Substitutions in a nanobody against monomethylamine corrinoid protein 1

The target was the B12-binding N-terminal domain of monomethylamine corrinoid protein 1 from Methanosarcina acetivorans: MANQEIFDKLTNAIATQNVAGCAQLAQEALDAGISPLDIITKGLSPGMKIIGDKFEAAEVFLPQIMMSAKAMEAAMKVLTPELEKTKVEGE

The starting binder was a 116-residue nanobody (VHH): QLQLVESGGGLVQAGGSLRLSCTASGSSKQIGWFRQGPGKEREFVAVIRLIDPSTYYVDSVKGRFTISRDNAKNTLYLQMNSLKSEDTAVYYCAAVQKGIYWTDYWGKGTRVTVSS

Structure prediction before any mutation:
């Protein structure tokens, strides 16, 4: 499915510390009509799980997980306004 | 909640040495040093892992800086030798803890000024 390709790209951008790419992919997902919640739960959160598991297994160092968290933050800056619109409109 | 407190910053002449300390009020598998120079973004300096006490350094400090840990005191050290003016920065101790999302924790920083 086309949405799964976008989710996989988001997951990879988080896991590989691609901060700017992650924000761009989040915007592309919104432009494709994907809900902000699906972008988070199906794309971004799985990426944070990957890097978190590697960190706990001593496979990565502190700067890598911090940069993945920055990539998540960059994507959330794109998504948060859309979440607030959905909350107000869809309540 | 992890709290980090740095100390040991100050004014030092180029070529000199300085030792920074960071005391942690909790556990983390890795604790490291970052720094932010005037007009620059915060950058990674050094990290030590608790389990296999491996270390990793940014290239610009290799051979000059040494990170170490005293597990009994839950204290992290950064020995800085052969200091250069480019090492002038606020130095931060940092770590992460697992929660729903990984959360980073930072100390308030300690200022190091290297004069020529």
């Amino acid at each position: 499915m086309a949405n799964q390709e976008i989710f996989d790209k988001l997951t990879n951008a988080i896991a590989t510390q691609n901060v700017a790419g992650c924000a761009q992919l989040a915007q592309e997902a919104l432009d494709a009509g994907i809900s902000p919640l699906d972008i988070i739960t199906k794309g971004l959160s799985p990426g944070m799980k990957i890097i978190g598991d590697k960190f706990e297994a001593a496979e990565v160092f502190l700067p890598q997980i911090m940069m993945s968290a920055k990539a998540m933050e960059a994507a959330m800056k794109v998504l948060t306004p859309e979440l607030e619109k959905t909350k107000v409109e869809g309540e | 909640q992890l709290q980090l407190v740095e100390s040991g910053g100050g004014l030092v002449q180029a070529g000199g040495s300085l030792r920074l300390s960071c005391t942690a009020s909790g556990s983390s598998k890795q604790i490291g040093w970052f720094r932010q120079g005037p007009g620059k973004e915060r950058e990674f300096v050094a990290v030590i892992r608790l389990i296999d006490p491996s270390t990793y350094y940014v290239d610009s400090v290799k051979g000059r800086f040494t990170i170490s840990r005293d597990n009994a005191k839950n204290t992290l050290y950064l020995q800085m030798n052969s200091l250069k003016s480019e090492d002038t920065a606020v130095y931060y101790c940092a770590a992460v803890q697992k929660g729903i999302y990984w959360t980073d924790y930072w100390g308030k920083g300690t200022r190091v000024t290297v004069s020529s």

The site was a largely hydrophobic patch, with target Met48, Phe55, Leu62, Ile65 and Met66 on helices, target Phe61 in a loop, and the acidic target Glu56 alongside. The nanobody covered it with its three variable loops (CDRs) and part of its framework. Numbering is sequential along each chain and follows no antibody scheme. All structures and binding effects here were computed, and confirming them would take experiments.

The first step combined K29P in CDR1 with K98R and W102F in CDR3. Binder Lys29 had grazed target Glu56, Lys98 had formed a salt bridge with it, and Trp102 had lain across target Met48, Gly52, Phe55, Glu56 and Ile65. Carrying these substitutions, the modelled complex appeared about as stable as the start, which remained the running best. Binder Arg98 paired with target Asp53 instead and hydrogen-bonded to the target backbone, Pro29 met target Phe55, and Phe102 lost target Glu56. Gains and losses may have cancelled.

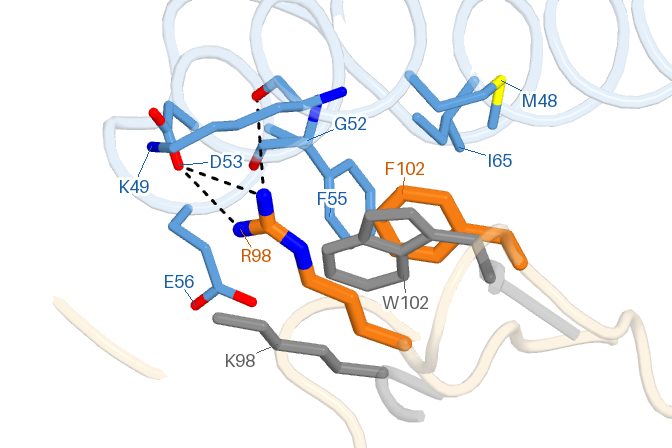
W102F and K98R near target Asp53, Phe55 and Glu56, with old side chains in gray, new ones in orange and target residues in blue. The close-ups each come from a single predicted structure, whose polar contacts are dashed; only those that persist from model to model count as bonds in the text.

Next came Y101N in CDR3, where the tyrosine had only brushed target Met72. The predicted consequence for complex formation was negligible, and the tyrosine stayed. The asparagine merely skimmed target Met48 and Met72, so probably neither side chain contributed much.

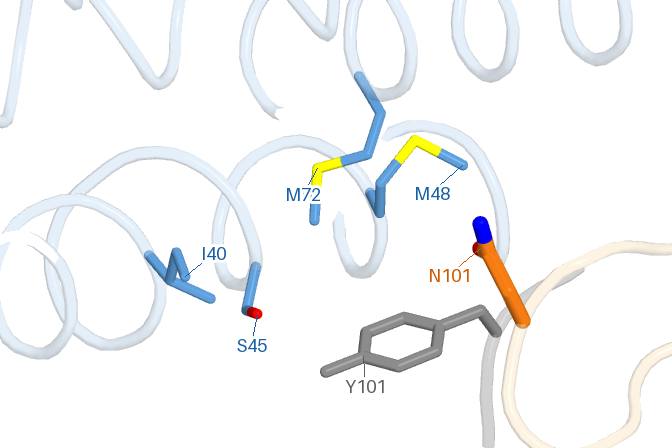
Y101N beside target Ile40, Ser45, Met48 and Met72.

The third step made K29Y, Y56I and W102H. Binder Lys29 had been just within reach of target Glu56, Tyr56 had rested on target Phe61, and Trp102 had covered the patch around target Gly52. This binder was predicted to underperform the running best by a wide margin and was dropped. It could not be placed reliably on the target. Losing two aromatic contacts was a plausible cause, though no single substitution could be blamed.

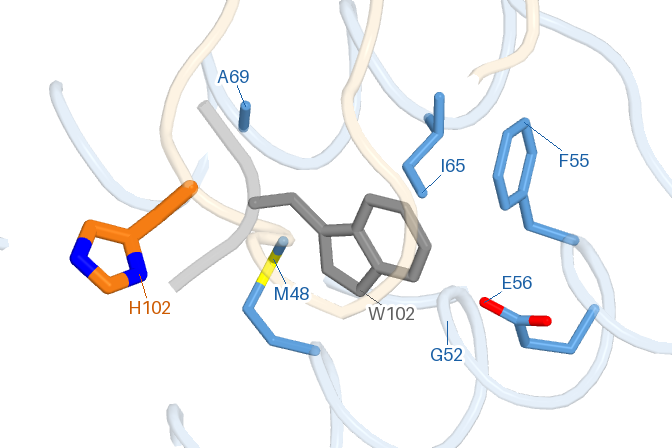
W102H among target Met48, Gly52, Phe55 and Ile65.

Y101W, T103K and D104P then altered CDR3. Binder Tyr101 and Asp104 had lightly touched target Met72 and Met66, respectively, while Thr103 had no lasting contact. Introduced into the running best, the trio produced a slight gain in predicted binding and was carried forward. Binder Trp101 settled against target Met48 and Met72, and Pro104 against target Met66 and Ala69. Binder Lys103 stayed free, and Trp102 lost target Met48. A larger ring and a proline in place of a charge may have suited this methionine-rich surface, but their shares were not separated here.

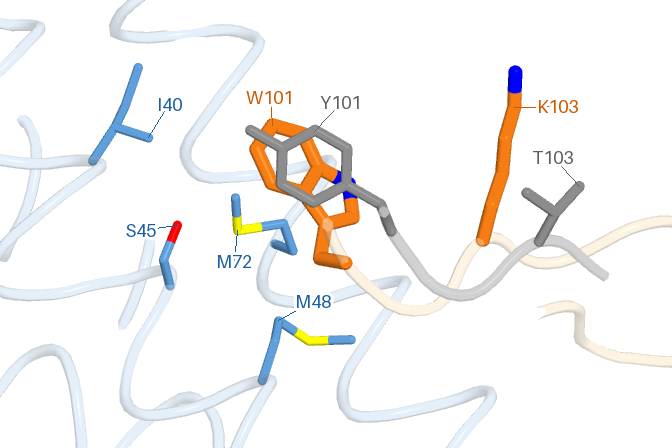
Y101W and T103K with target Ile40, Ser45, Met48 and Met72.

Q30A shortened a CDR1 glutamine that had contacted target Phe55, Phe61 and Leu62 and hydrogen-bonded to the backbone of that leucine. The variant's computed interaction lost strength against the running best, so the glutamine was retained. Alanine still reached target Phe55 and Leu62, but the hydrogen bond and the contact with target Phe61 disappeared, which likely accounted for the loss.

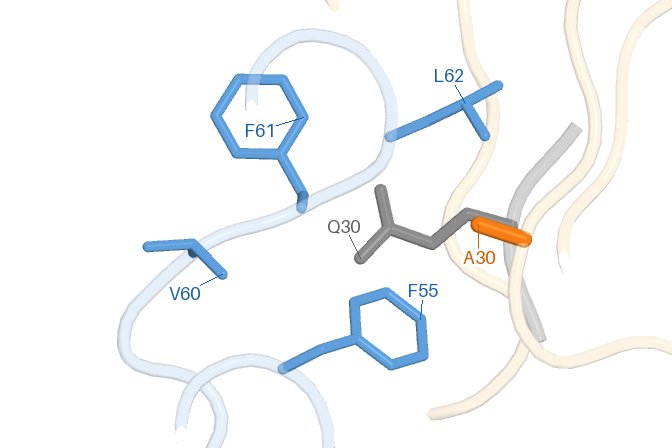
Q30A next to target Phe55, Val60, Phe61 and Leu62.

A95W enlarged a residue at the base of CDR3 that had scarcely reached target Leu62 and Met66. Following it, the binder was expected to bind about as strongly as before, and the alanine stayed. Tryptophan touched the same pair just as faintly, suggesting that its bulk added little to the interface.

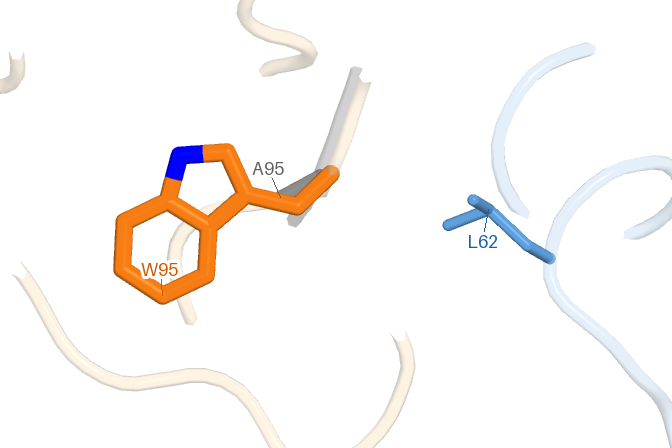
A95W near target Leu62.

K29R replaced a lysine that had no persistent target contact in the running best. With arginine, the modelled complex looked about equally stable, and the substitution was set aside. The arginine found no steady partner either, so one flexible positive side chain had apparently just replaced another.

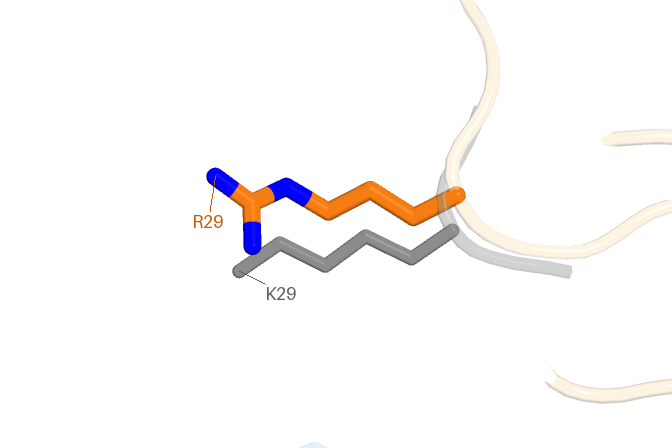
K29R with the old binder laid onto the new pose and no target residue near enough to draw.

K29L put leucine in place of the same unengaged lysine. The predicted effect on complex formation was a gain, making this the running best. The leucine packed against target Phe55 and Glu56, and binder Trp101 now reached target Met76. A compact hydrophobic side chain probably sat against the target's phenyl ring more readily than lysine or arginine, which favor water.

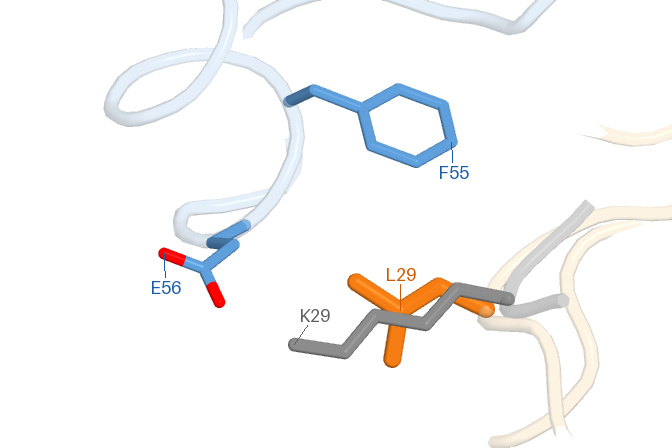
K29L beside target Phe55 and Glu56.

The ninth step combined R49F, K98E and W101F. Binder Arg49 in CDR2 had leaned on target Ala58, Lys98 had paired with target Glu56, and Trp101 had covered target Met72 and Met76. The binder was predicted to fall far short of the running best and was discarded. No trustworthy bound arrangement emerged. Binder Glu98 may have been repelled by target Glu56, although the other substitutions could also have contributed.

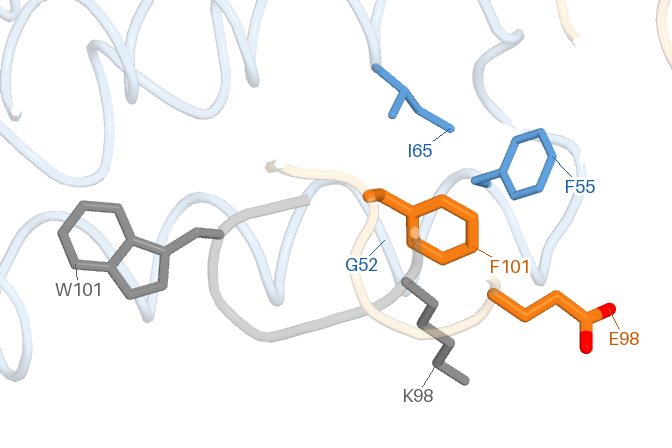
W101F and K98E with target Gly52, Phe55 and Ile65, the old binder laid onto the new pose.

W101Y alone returned tyrosine to the position where tryptophan had met target Met72 and Met76. It produced no net change in computed binding, and tryptophan stayed. The tyrosine kept target Met72 and gave up Met76, but touched and hydrogen-bonded to target Ser45. That polar contact may have compensated for the smaller ring.

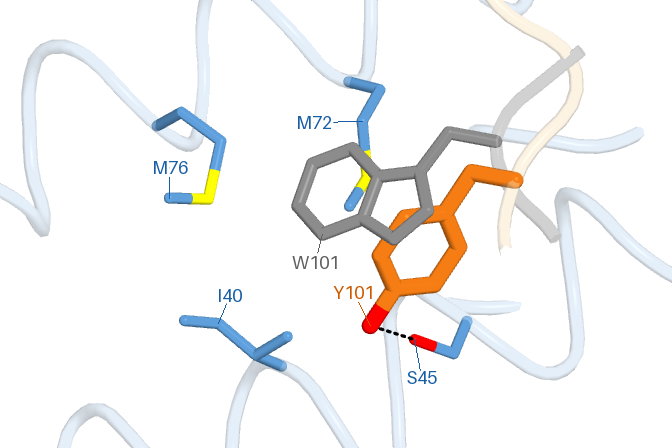
W101Y among target Ile40, Ser45, Met72 and Met76.

S54V changed a CDR2 serine at the fringe of target Phe61. The predicted interaction gained strength over the running best, and valine was carried forward. It too only grazed target Phe61, so the contacts did not explain the improvement.

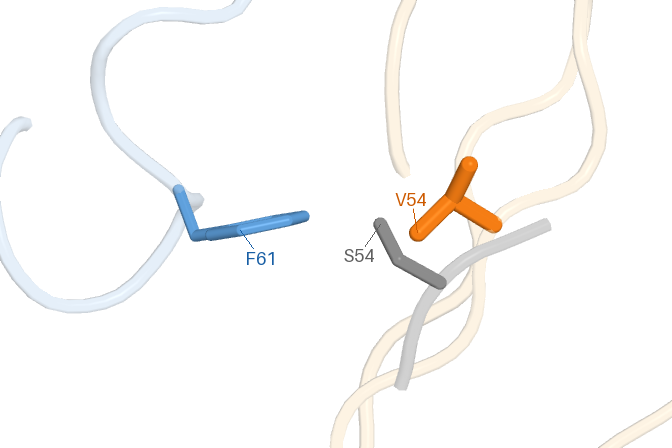
S54V near target Phe61.

D52N removed a charge from a CDR2 residue with no regular target partner. Afterwards the binder was expected to bind about as strongly as before, and aspartate was retained. The asparagine also made no steady contact, which suggested that this charge mattered little.

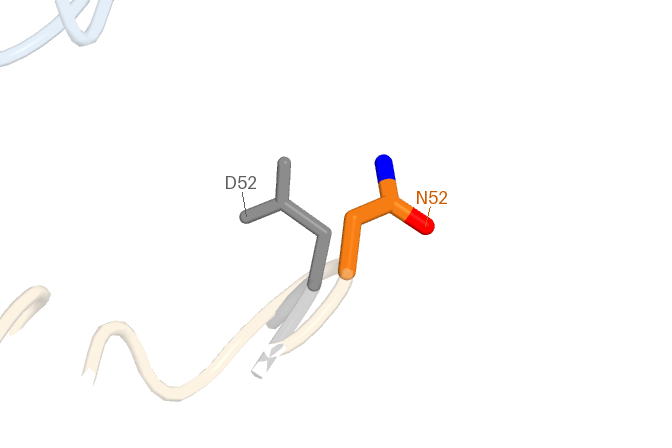
D52N, with no target residue close enough to be shown.

L29Y put an aromatic ring where leucine had rested on target Phe55 and Glu56. Carrying it, the modelled complex appeared less stable than the running best, so leucine stayed. The tyrosine kept both contacts and added a hydrogen bond to target Glu56. Elsewhere some packing was gained, but binder Arg49 lost target Phe61 and binder Pro104 lost target Ala69. The larger side chain may have shifted the fit at a cost the hydrogen bond did not repay.

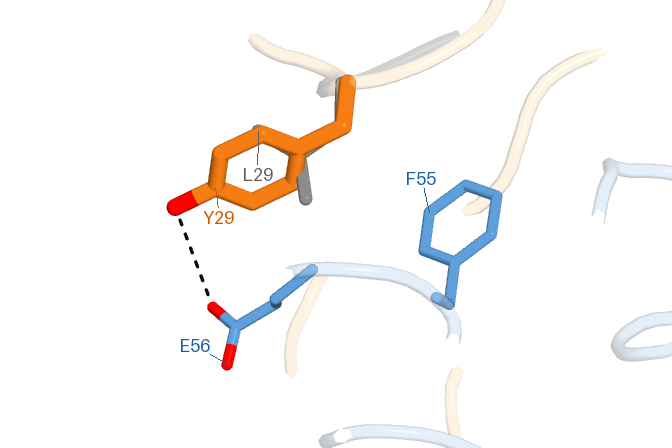
L29Y beside target Phe55 and Glu56.

W101Y was then made in the binder carrying Val54, whose Trp101 contacted target Ile40 as well as Met72 and Met76. The predicted consequence was a loss in binding, and tryptophan was kept. This time the tyrosine held no lasting contact, not even the earlier hydrogen bond to target Ser45. Its ability to stand in for tryptophan seemed to depend on the surrounding design.

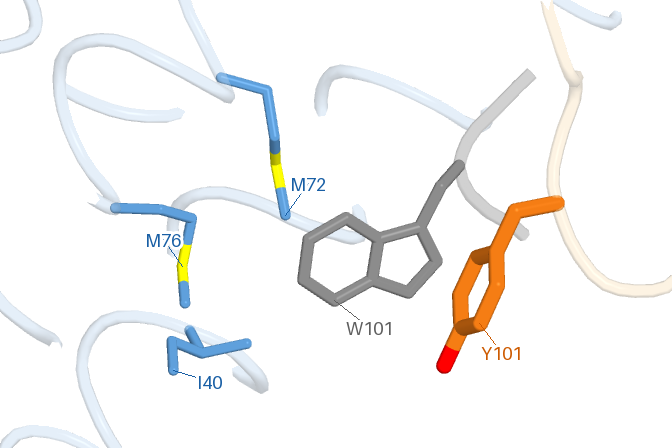
W101Y with target Ile40, Met72 and Met76.

The next step combined L29P, W101L and W102F. Binder Leu29 had touched target Phe55 and Glu56, Trp101 had spanned target Ile40, Met72 and Met76, and Trp102 had covered the patch around target Gly52. The variant was predicted to trail far behind the running best and was dropped. Binder Pro29 kept only target Phe55, Leu101 just brushed target Met48, and Phe102 lost target Met48 and Glu56. The salt bridge from binder Lys98 also vanished. Because binder Pro29 and Phe102 had been tolerated alongside K98R in the first step, the accumulated losses were a likelier cause than either alone.

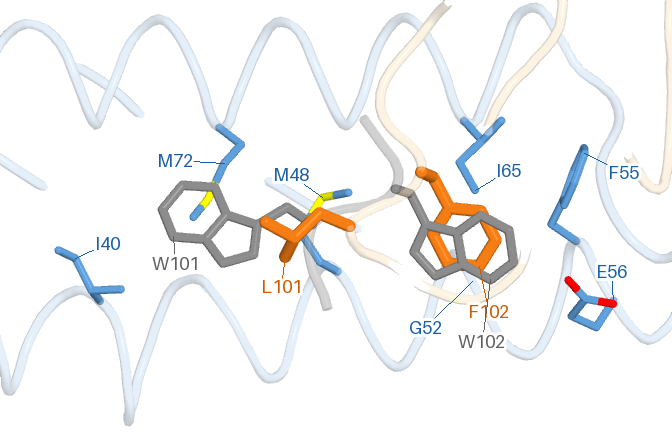
W102F and W101L among target Ile40, Met48, Phe55, Ile65 and Met72.

V54F, W102I and P104L followed. Binder Val54 had skimmed target Phe61, Trp102 had stretched from target Met48 to Ile65, and Pro104 had sat on target Ala69. Together they produced a large loss in computed binding and were not kept. The bound position was too uncertain to assign contacts. Branched isoleucine may have been a poor replacement for the flat indole, though extra bulk at the other positions could also have interfered.

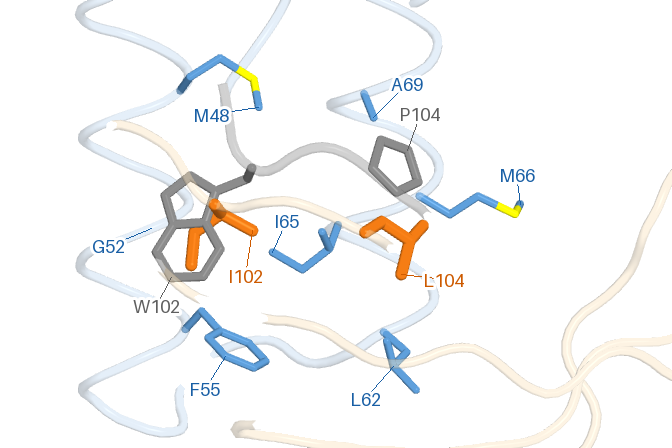
W102I and P104L near target Met48, Phe55, Ile65, Met66 and Ala69.

W101F trimmed the ring that had bridged target Ile40, Met72 and Met76. The predicted interaction lost a little strength against the running best, and tryptophan remained. Phenylalanine held only target Met72, probably because it was too small to span the patch.

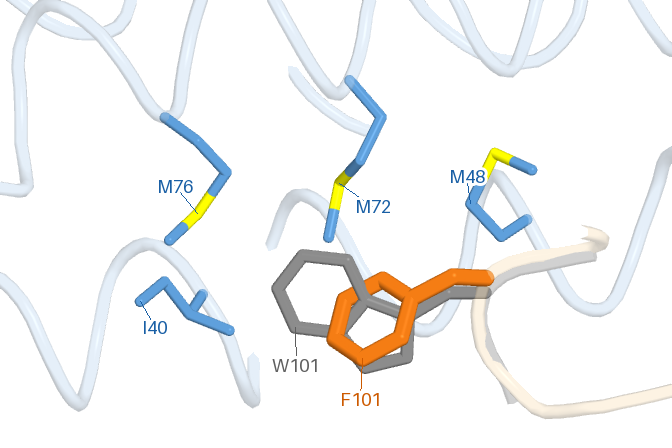
W101F with target Ile40, Met48, Met72 and Met76.

The best design overall carried K29L, S54V, Y101W, T103K and D104P. It was predicted to bind far better than the start, with moderate confidence in its modelled interface.

Its sequence was: QLQLVESGGGLVQAGGSLRLSCTASGSSLQIGWFRQGPGKEREFVAVIRLIDPVTYYVDSVKGRFTISRDNAKNTLYLQMNSLKSEDTAVYYCAAVQKGIWWKPYWGKGTRVTVSS

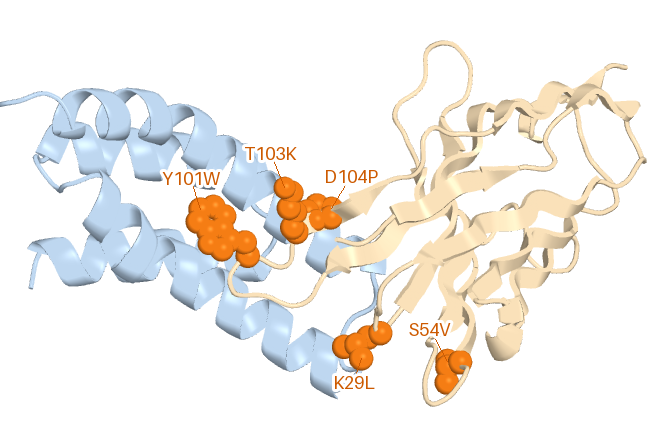
The whole final complex, with the target in pale blue, the binder in pale orange and side chains that differ from the start as orange spheres.

Overall, the predictions favored broad hydrophobic coverage of this target, secured by a few polar contacts. In CDR3 that meant binder Trp102 across target Met48, Gly52, Phe55 and Ile65, binder Trp101 over target Ile40, Met72 and Met76, and a positive side chain at binder position 98 to pair with a target acid. In CDR1 they favored leucine at 29 against target Phe55, and glutamine at 30 for hydrogen bonds to the target backbone. Binder Phe34, Phe44, Val47, Arg49, Val96 and Trp106 covered the region around target Phe61, Leu62 and Met66, although none was varied alone. Binder Val54 was preferred for unclear reasons, and Pro104 arrived only as part of a group.

The predictions argued against alanine at binder position 30, tyrosine in place of leucine at 29, and smaller rings at 101 in the final design. They were least favorable for combinations that put histidine or isoleucine at 102, reversed the charge at 98, or shrank both CDR3 tryptophans at once.